Editing a nanobody against a Methylobacterium N-acetyltransferase domain

The target is an N-acetyltransferase domain-containing protein from Methylobacterium.

Target sequence: MDSPRRDLSACGQLRALDPRARTHFRLVDVSDAAFIFDLRQDAAIGRYLNKPAPSVAEQAQWIEAYKSRERRGEDFYFVIMHEGRRRGLVRLYDIRSFEGRESFSWGSWIIPPPPVPGLASYSALAIYEIGFAGFGFDQSHFDVRKGNTKVLGFHTSTGARIVSEDAENVYFVFERDRYDRLLADKADAARHHGAIL

Starting nanobody, numbered sequentially rather than by an antibody scheme: QVQLQESGGGLVQAGGSLRLSCAASERSLSDLLVGWFRQAPGREREFLAQILLSLGLTYYAESVKDRTTISRDNAKNTVYLEMNNLNADDTGIYFCAAKDPKKSKYGATFQYWGQGTQVTVSS

Predicted starting complex, target first:
């Protein structure tokens, strides 16, 4: 069964992808291998993420393999750019249908210190802009480890719906019709980070 | 298998409040996702609120969130729905429903349903 193909170039103009904006996403390139490797090695961050690559060279190999999935529209790994600097990572992936609804997951989300006001909130707005306005998905799905109370609290506060759990995780859906409310709730972050510089 | 029985419906004055109960038998609710729905005459069933009992996590439909509370009493194996500031649009049959959250990661369909309790809001 062929998966629906997605292409960022066909999405039109999204503020989340506009390189003139104070904060925007761009697709990971192999030149980001050391940046990604360093962020994923942090012991506190790594506690809630999959096992990192053993070396920068292996991280670069992973990125090259990932680019095939990106070209097929199956996986989109982003660098979070803020005021000209690489300030984080986030990934849109695991495109599936549930009960007739087209859905994407997002995660692998890292924003290292020092904190940038509103950046975490804007990252969620940006990934949802890409998923809903860009690609036209009906919902997003994702899981959170039960011990990760900060991230559980974040998703509950954005209006994500809990749909299941197991021993280790809580499973959420974020429905498309909640996005306008989230955008209104985070309007200050949206204005600040989406400002054209 | 779980059997659900709603109670607490009836006639309510506009501007008033309702408190509905969903009591379960045959099985504890403590490991289930429990939800409340309603259906007005000629309309499709509408989601109102849910609670994941194991963690106490709640979620509300946006249309009713400001005036609705879902809660539990584990000792009585009962989930409650409270809704304030009722109006005529709140008239309908209110259903309790349950889902085993461990059987499907991202499926949102509820498997067990009560028979419903009528709520009628008069002016």

All structures and outcomes here are computed by structure prediction, not measured, and real binding may differ.

1. The first variant combines p.Leu52Lys in CDR2 with p.Tyr106Met in CDR3, and is predicted to bind worse than the starting design, which remains the current lead. Lys52 keeps leucine's contacts with target Ile162 and Glu165 and adds a salt bridge to the glutamate. Met106 meets the same target residues as the tyrosine: Phe98, His141, Phe142 and Tyr171. A flexible methionine may fill this aromatic patch less well than a flat ring, but either edit could be responsible.

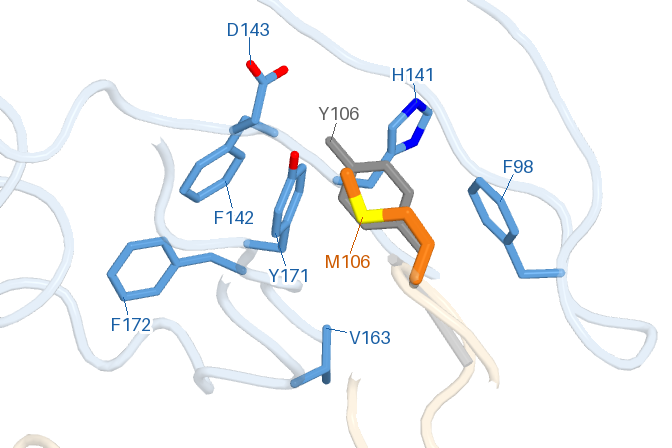
Close-up of p.Tyr106Met, with the old side chain in gray, the new one in orange and target residues, including Phe98, His141, Phe142 and Tyr171, in blue. Here and below, any dashes link polar atoms that lie close in one sampled model; only those that persist from model to model count as bonds in the text.

2. With p.Ser54Arg in CDR2, predicted binding is about the same. Serine hydrogen-bonds to target Glu165, while arginine lies against that residue and forms a salt bridge with it. One polar interaction replaces another, and the cost of desolvating and ordering a long charged side chain may cancel the added attraction. The current lead keeps its serine.

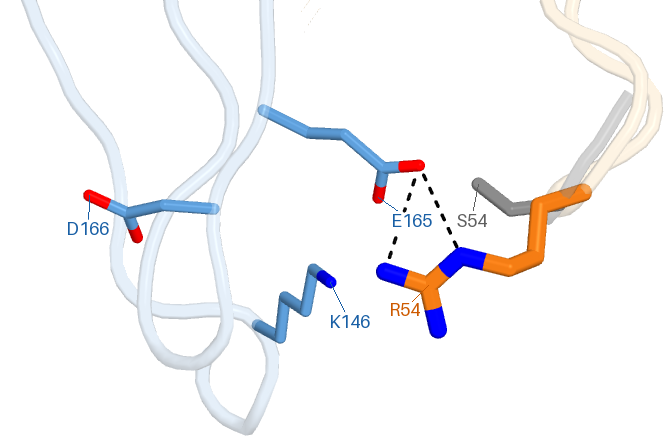
Close-up of p.Ser54Arg beside target Lys146, Glu165 and Asp166.

3. The CDR1 edit p.Leu33Thr gives a variant predicted to bind worse. Leucine rests on target Val163, whereas the shorter, more polar threonine has no lasting contact with the target. A few contacts appear elsewhere, but binder Phe47 loses touch with target Arg161, and binder Gln50 loses its hydrogen bond to that arginine. Leu33 probably supplies a hydrophobic contact that also helps seat its neighbors.

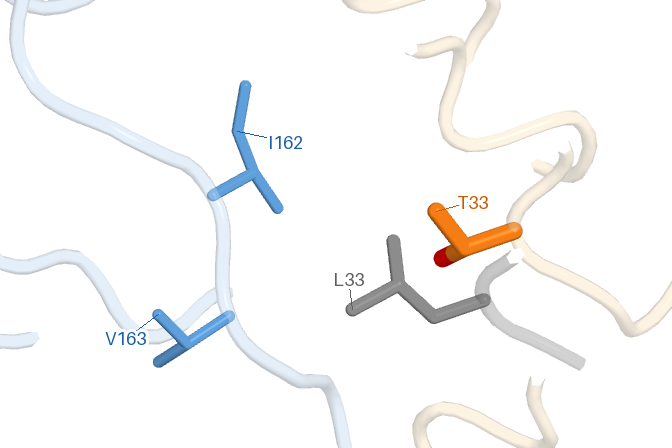
Close-up of p.Leu33Thr with target Ile162 and Val163.

4. Introducing p.Ala108Asp in CDR3 leaves predicted binding essentially unchanged. The alanine backbone hydrogen-bonds to target Glu99; aspartate instead forms a salt bridge with target Arg161. Meanwhile, that arginine loses its contact with binder Phe47 and its hydrogen bond with binder Gln50. The new charge pair seems to come at the expense of existing interactions, and the edit is not kept.

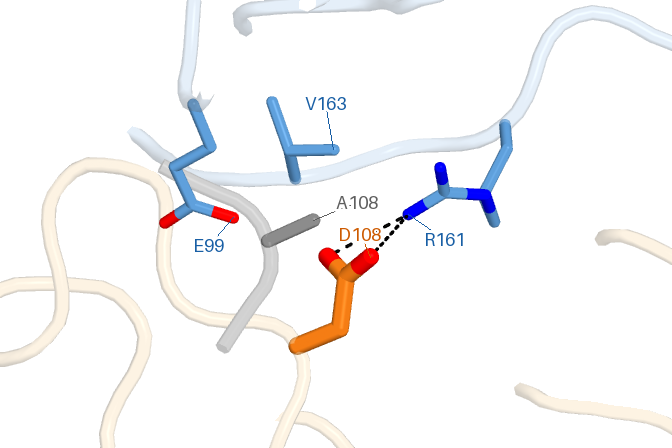
Close-up of p.Ala108Asp with target Glu99, Arg161 and Val163.

5. This variant carries p.Ser28Pro in CDR1 and is predicted to bind about as well as the current lead. Neither serine nor proline makes a sustained contact with the target, although elsewhere binder Glu62 now leans on target Arg181. Proline restricts the backbone, but this part of the loop appears to tolerate that without benefiting. Ser28 stays.

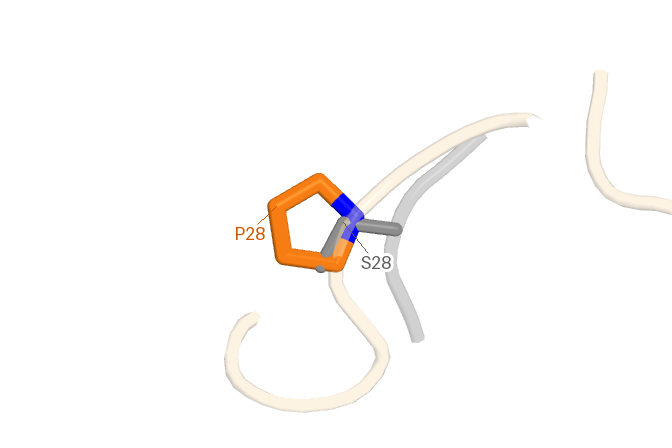
Close-up of p.Ser28Pro, with no target residue near enough to be drawn.

6. For p.Leu33Glu, the prediction is much worse binding. The CDR1 side chain shifts from target Val163 to Ile162, placing a carboxylate against a hydrophobic residue that cannot compensate its charge. Binder Phe47 parts from target Arg161, and binder Ala108 and Thr109 lose their hydrogen bonds to target Glu99. Taken with the threonine variant, this suggests that position 33 needs a nonpolar side chain of adequate reach.

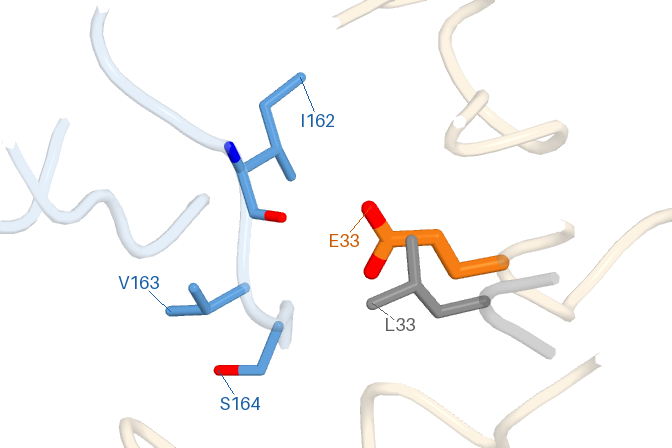
Close-up of p.Leu33Glu with target Ile162, Val163 and Ser164.

7. Two CDR2 edits, p.Leu52Val and p.Leu55Val, together yield a variant predicted to bind much worse. Val52 still reaches target Ile162 but no longer Glu165. Val55 gives up leucine's contact with target Lys146 and only grazes Glu165. Valine is also hydrophobic, but it is shorter and branches closer to the backbone, so the loop probably falls short of the surface. The share due to each edit is unknown.

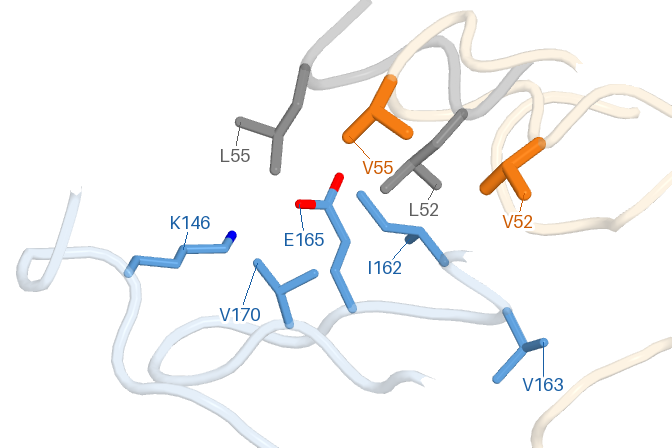
Close-up of p.Leu52Val and p.Leu55Val with target residues including Lys146, Ile162 and Glu165.

8. Predicted binding is far worse with p.Ser54Tyr in CDR2. The tyrosine lies against target Glu165 without reproducing serine's hydrogen bond, and binder Phe47 loses its contact with target Arg161. Length alone is unlikely to be the problem, since arginine is tolerated here. More likely the glutamate needs a polar partner, which serine and arginine provide and the rigid ring fails to position.

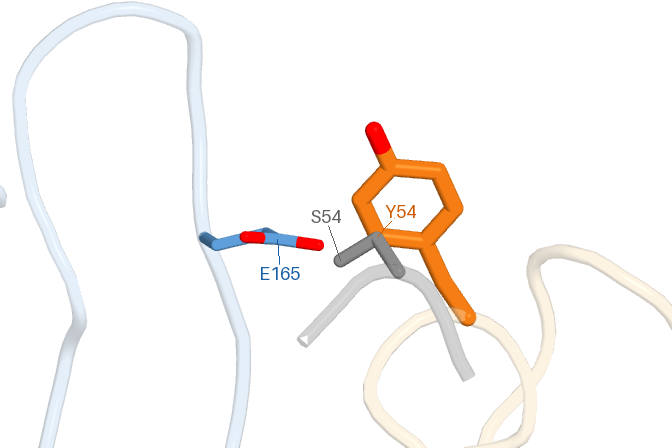
Close-up of p.Ser54Tyr next to target Glu165.

9. Pairing p.Gln50Tyr in CDR2 with p.Thr109Tyr in CDR3 produces a variant predicted to bind much worse. In the current lead, Gln50 hydrogen-bonds to target Arg161 and the backbone of Ile162, while Thr109 hydrogen-bonds to target Glu99. The variant has no reliable docked arrangement, so its new contacts cannot be read. Large rings may crowd these polar sites, though neither edit can be singled out.

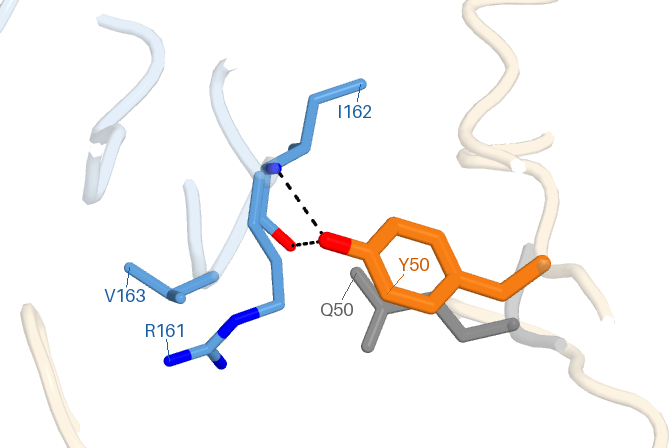
Close-up of p.Gln50Tyr with target Arg161, Ile162 and Val163.

10. Here p.Leu52Lys is joined by p.Tyr59Arg, both in CDR2, and predicted binding is again far worse. Leu52 normally touches target Ile162 and Glu165. Tyr59 lies across target Ala160, Arg161 and Arg178 and hydrogen-bonds to the last of these. The variant's placement is too uncertain to interpret. Repulsion between Arg59 and the target's arginines is plausible, but Lys52 may contribute too.

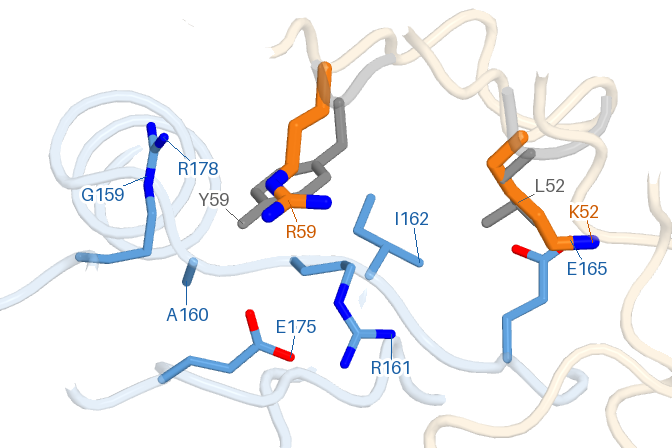
Close-up of p.Tyr59Arg and p.Leu52Lys with target residues including Arg161, Ile162, Glu165 and Arg178.

11. A variant with p.Leu52Phe in CDR2 and p.Pro101Asp in CDR3 is predicted to bind worse. Phe52 retains leucine's contacts and extends to target Ser164. Binder Pro101 sits against target Ser164 and Glu165, with a backbone-to-backbone hydrogen bond to the latter; aspartate keeps only the Ser164 contact. Losing proline's rigidity and adding negative charge near a glutamate could explain the decline, although the phenylalanine is not tested separately.

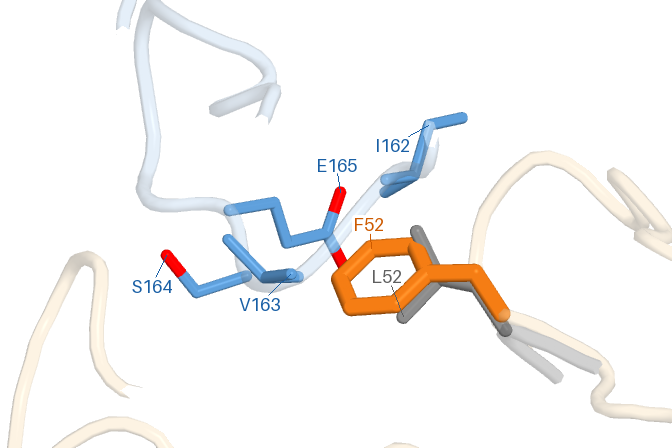
Close-up of p.Leu52Phe with target Ile162, Val163, Ser164 and Glu165.

12. The single CDR2 edit p.Tyr59Trp leads to worse predicted binding. The nanobody docks differently, with Trp59 against target Cys11, Leu14, Gly134 and Phe135 instead of tyrosine's partners Ala160, Arg161 and Arg178. Tryptophan is bulkier and lacks the hydroxyl, so it may suit the original site poorly. Its new contacts belong to another binding mode, and an aromatic ring alone does not appear sufficient here.

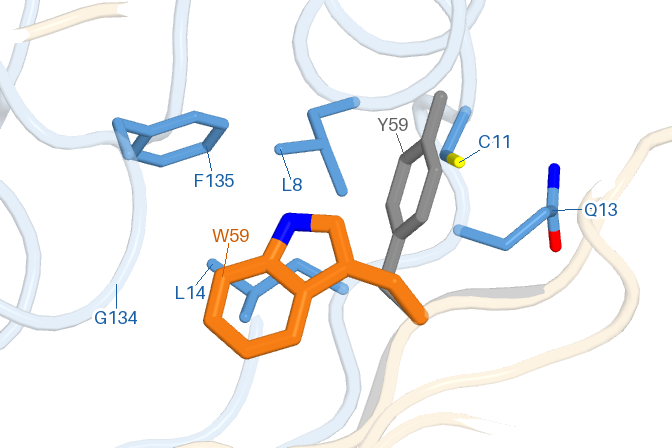
Close-up of p.Tyr59Trp, with the old binder laid onto the new pose, near target Cys11, Leu14, Gly134 and Phe135.

13. After p.Thr109Ser in CDR3, predicted binding shows no real change. Serine hydrogen-bonds to target Glu99 just as threonine does. Both carry a small hydroxyl side chain, and threonine's extra methyl group appears to matter little. The current lead retains Thr109.

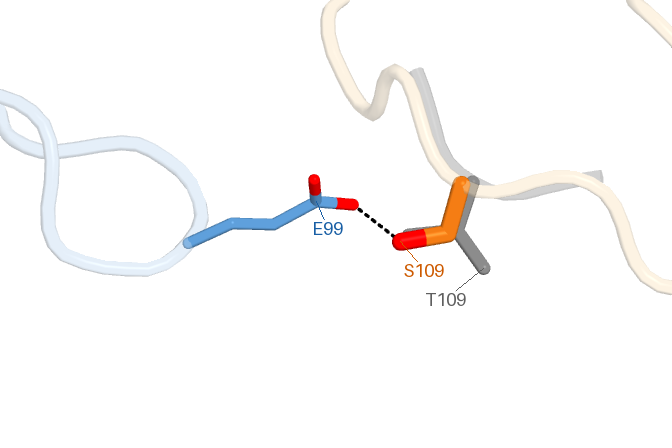
Close-up of p.Thr109Ser beside target Glu99.

14. With p.Leu55Pro in CDR2, the nanobody is predicted to bind much worse. Leucine lies against target Lys146, whose long aliphatic stem can offer a nonpolar surface. The proline variant settles into no dependable position on the target. Proline shortens the side chain, removes a backbone NH and constrains the loop, so lost reach and altered loop shape are both possible causes.

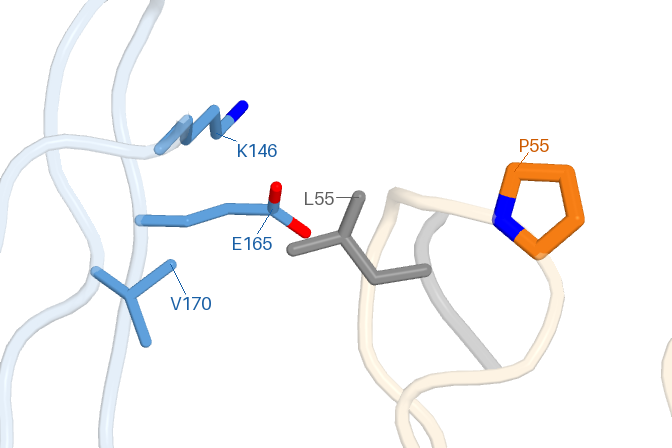
Close-up of p.Leu55Pro with target Lys146, Glu165 and Val170.

15. The CDR3 edits p.Lys102Arg and p.Gly107Ser give a variant predicted to bind better. Arg102 rests against target Glu165 without the salt bridge that lysine makes, and Ser107, like glycine, only brushes target Val163. Binder Tyr106 gains contact with target Val173 and binder Glu62 with target Arg181, while binder Ala108 and Thr109 lose their hydrogen bonds to target Glu99. These contacts do not clearly explain the gain, and neither edit can be credited alone. Both are carried forward as the current lead.

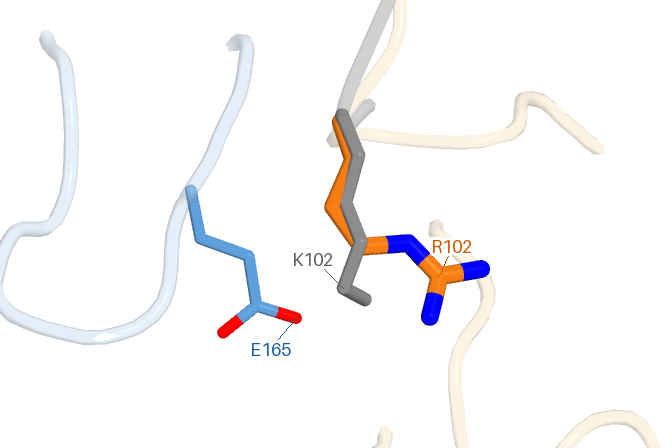
Close-up of p.Lys102Arg next to target Glu165.

16. Adding p.Gln50Tyr in CDR2 and p.Ser104Tyr in CDR3 to the current lead makes predicted binding far worse. Tyr50 lies against target Arg161 and Ile162 and keeps the hydrogen bond to the Ile162 backbone, but loses the one to Arg161. Ser104 only skims the target, and Tyr104 finds no stable partner. Binder Leu33, Phe47 and Tyr60 also lose their holds on target Val163, Arg161 and Arg178, respectively. Crowding by Tyr50 would fit both variants containing it, but each includes a second edit.

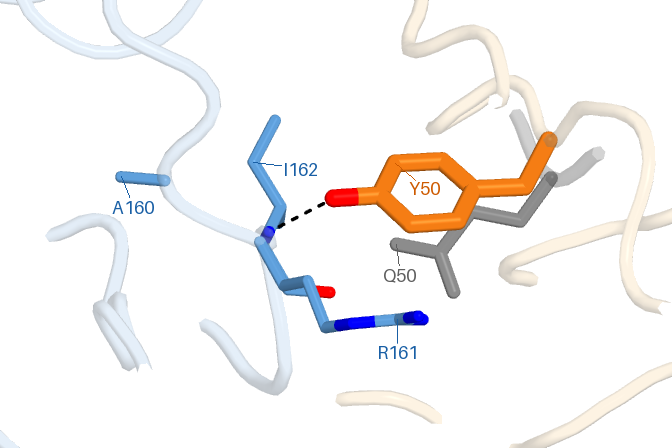
Close-up of p.Gln50Tyr with target Ala160, Arg161 and Ile162.

17. The variant with p.Ala108Val in CDR3 is predicted to bind better. In the current lead, alanine makes only glancing contact with target Arg161 and Val163. Valine nestles against target Arg101 and Val163, and its backbone hydrogen-bonds to target Glu99, which also gains a hydrogen bond from binder Ser107. Binder Leu52 and Tyr106 lose contact with target Ile162 and Val173, respectively. The extra methyl groups probably fill space and steady the loop, a benefit not seen with aspartate in the earlier background. This variant becomes the current lead.

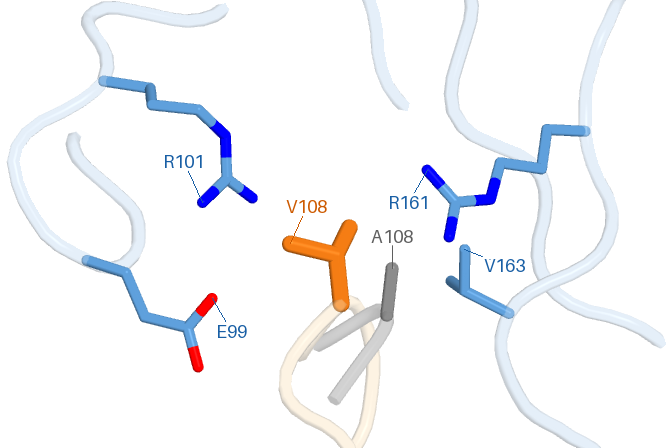
Close-up of p.Ala108Val with target Glu99, Arg101, Arg161 and Val163.

18. With p.Asp31Thr in CDR1, predicted binding stays about level. Neither aspartate nor threonine keeps any regular contact with the target, so removing this negative charge seems to have little bearing on the interface. The edit is not carried forward.

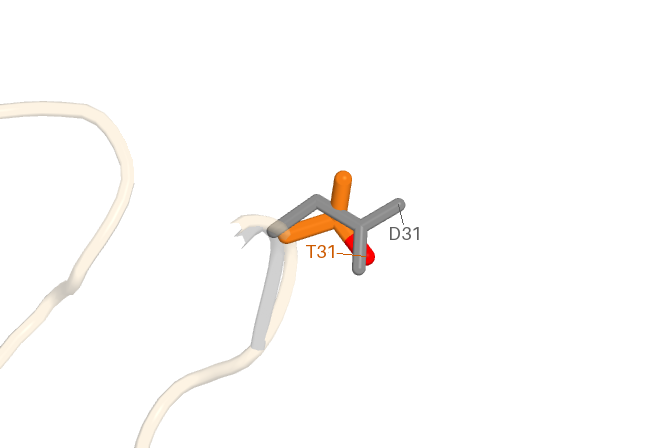
Close-up of p.Asp31Thr, with no target residue close enough to be drawn.

The best design overall carries p.Lys102Arg, p.Gly107Ser and p.Ala108Val. It is predicted to bind better than the starting nanobody, with moderate confidence in the modelled interface.

Final sequence: QVQLQESGGGLVQAGGSLRLSCAASERSLSDLLVGWFRQAPGREREFLAQILLSLGLTYYAESVKDRTTISRDNAKNTVYLEMNNLNADDTGIYFCAAKDPRKSKYSVTFQYWGQGTQVTVSS

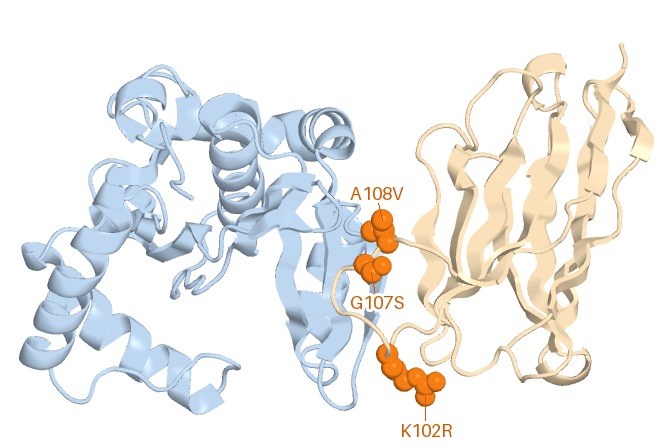
The whole final complex, with the target in pale blue, the binder in pale orange and the side chains that differ from the start as orange spheres.

For this target, the predictions favor a binder that fits closely along the strand from Arg161 to Glu165. Target Val163 is best covered by nonpolar side chains, here binder Leu33 and Val108. Target Glu165 appears to want a polar partner at binder position 54, where serine or arginine serves. Binder Gln50 and Lys99 hydrogen-bond to the strand's backbone, as does the backbone of binder Pro101. Retaining binder Leu52 and Leu55 is favored, although position 52 is only ever changed alongside another.

On the flanks, the predictions favor binder Tyr59 against target Arg161 and Arg178, supported by the untested salt bridges from binder Glu62 to target Arg178 and Arg181. Binder Tyr106 covers the aromatic patch around target Phe98, Phe142 and Tyr171. Small hydroxyl side chains at binder positions 107 and 109 engage target Glu99 in the final model, while Arg102 is supported only as a pair with Ser107.

The predictions disfavor polar or charged residues at binder position 33, tyrosine at 54, proline at 55 and tryptophan at 59. Paired edits also argue for caution with tyrosine at 50 and with shortening the CDR2 leucines. New salt bridges bring no predicted gain in these variants, and neither do edits to CDR1 positions that make no steady contact with the target. The clearest single improvement in predicted binding comes from a modest increase in nonpolar bulk where the binder already nearly touches the target.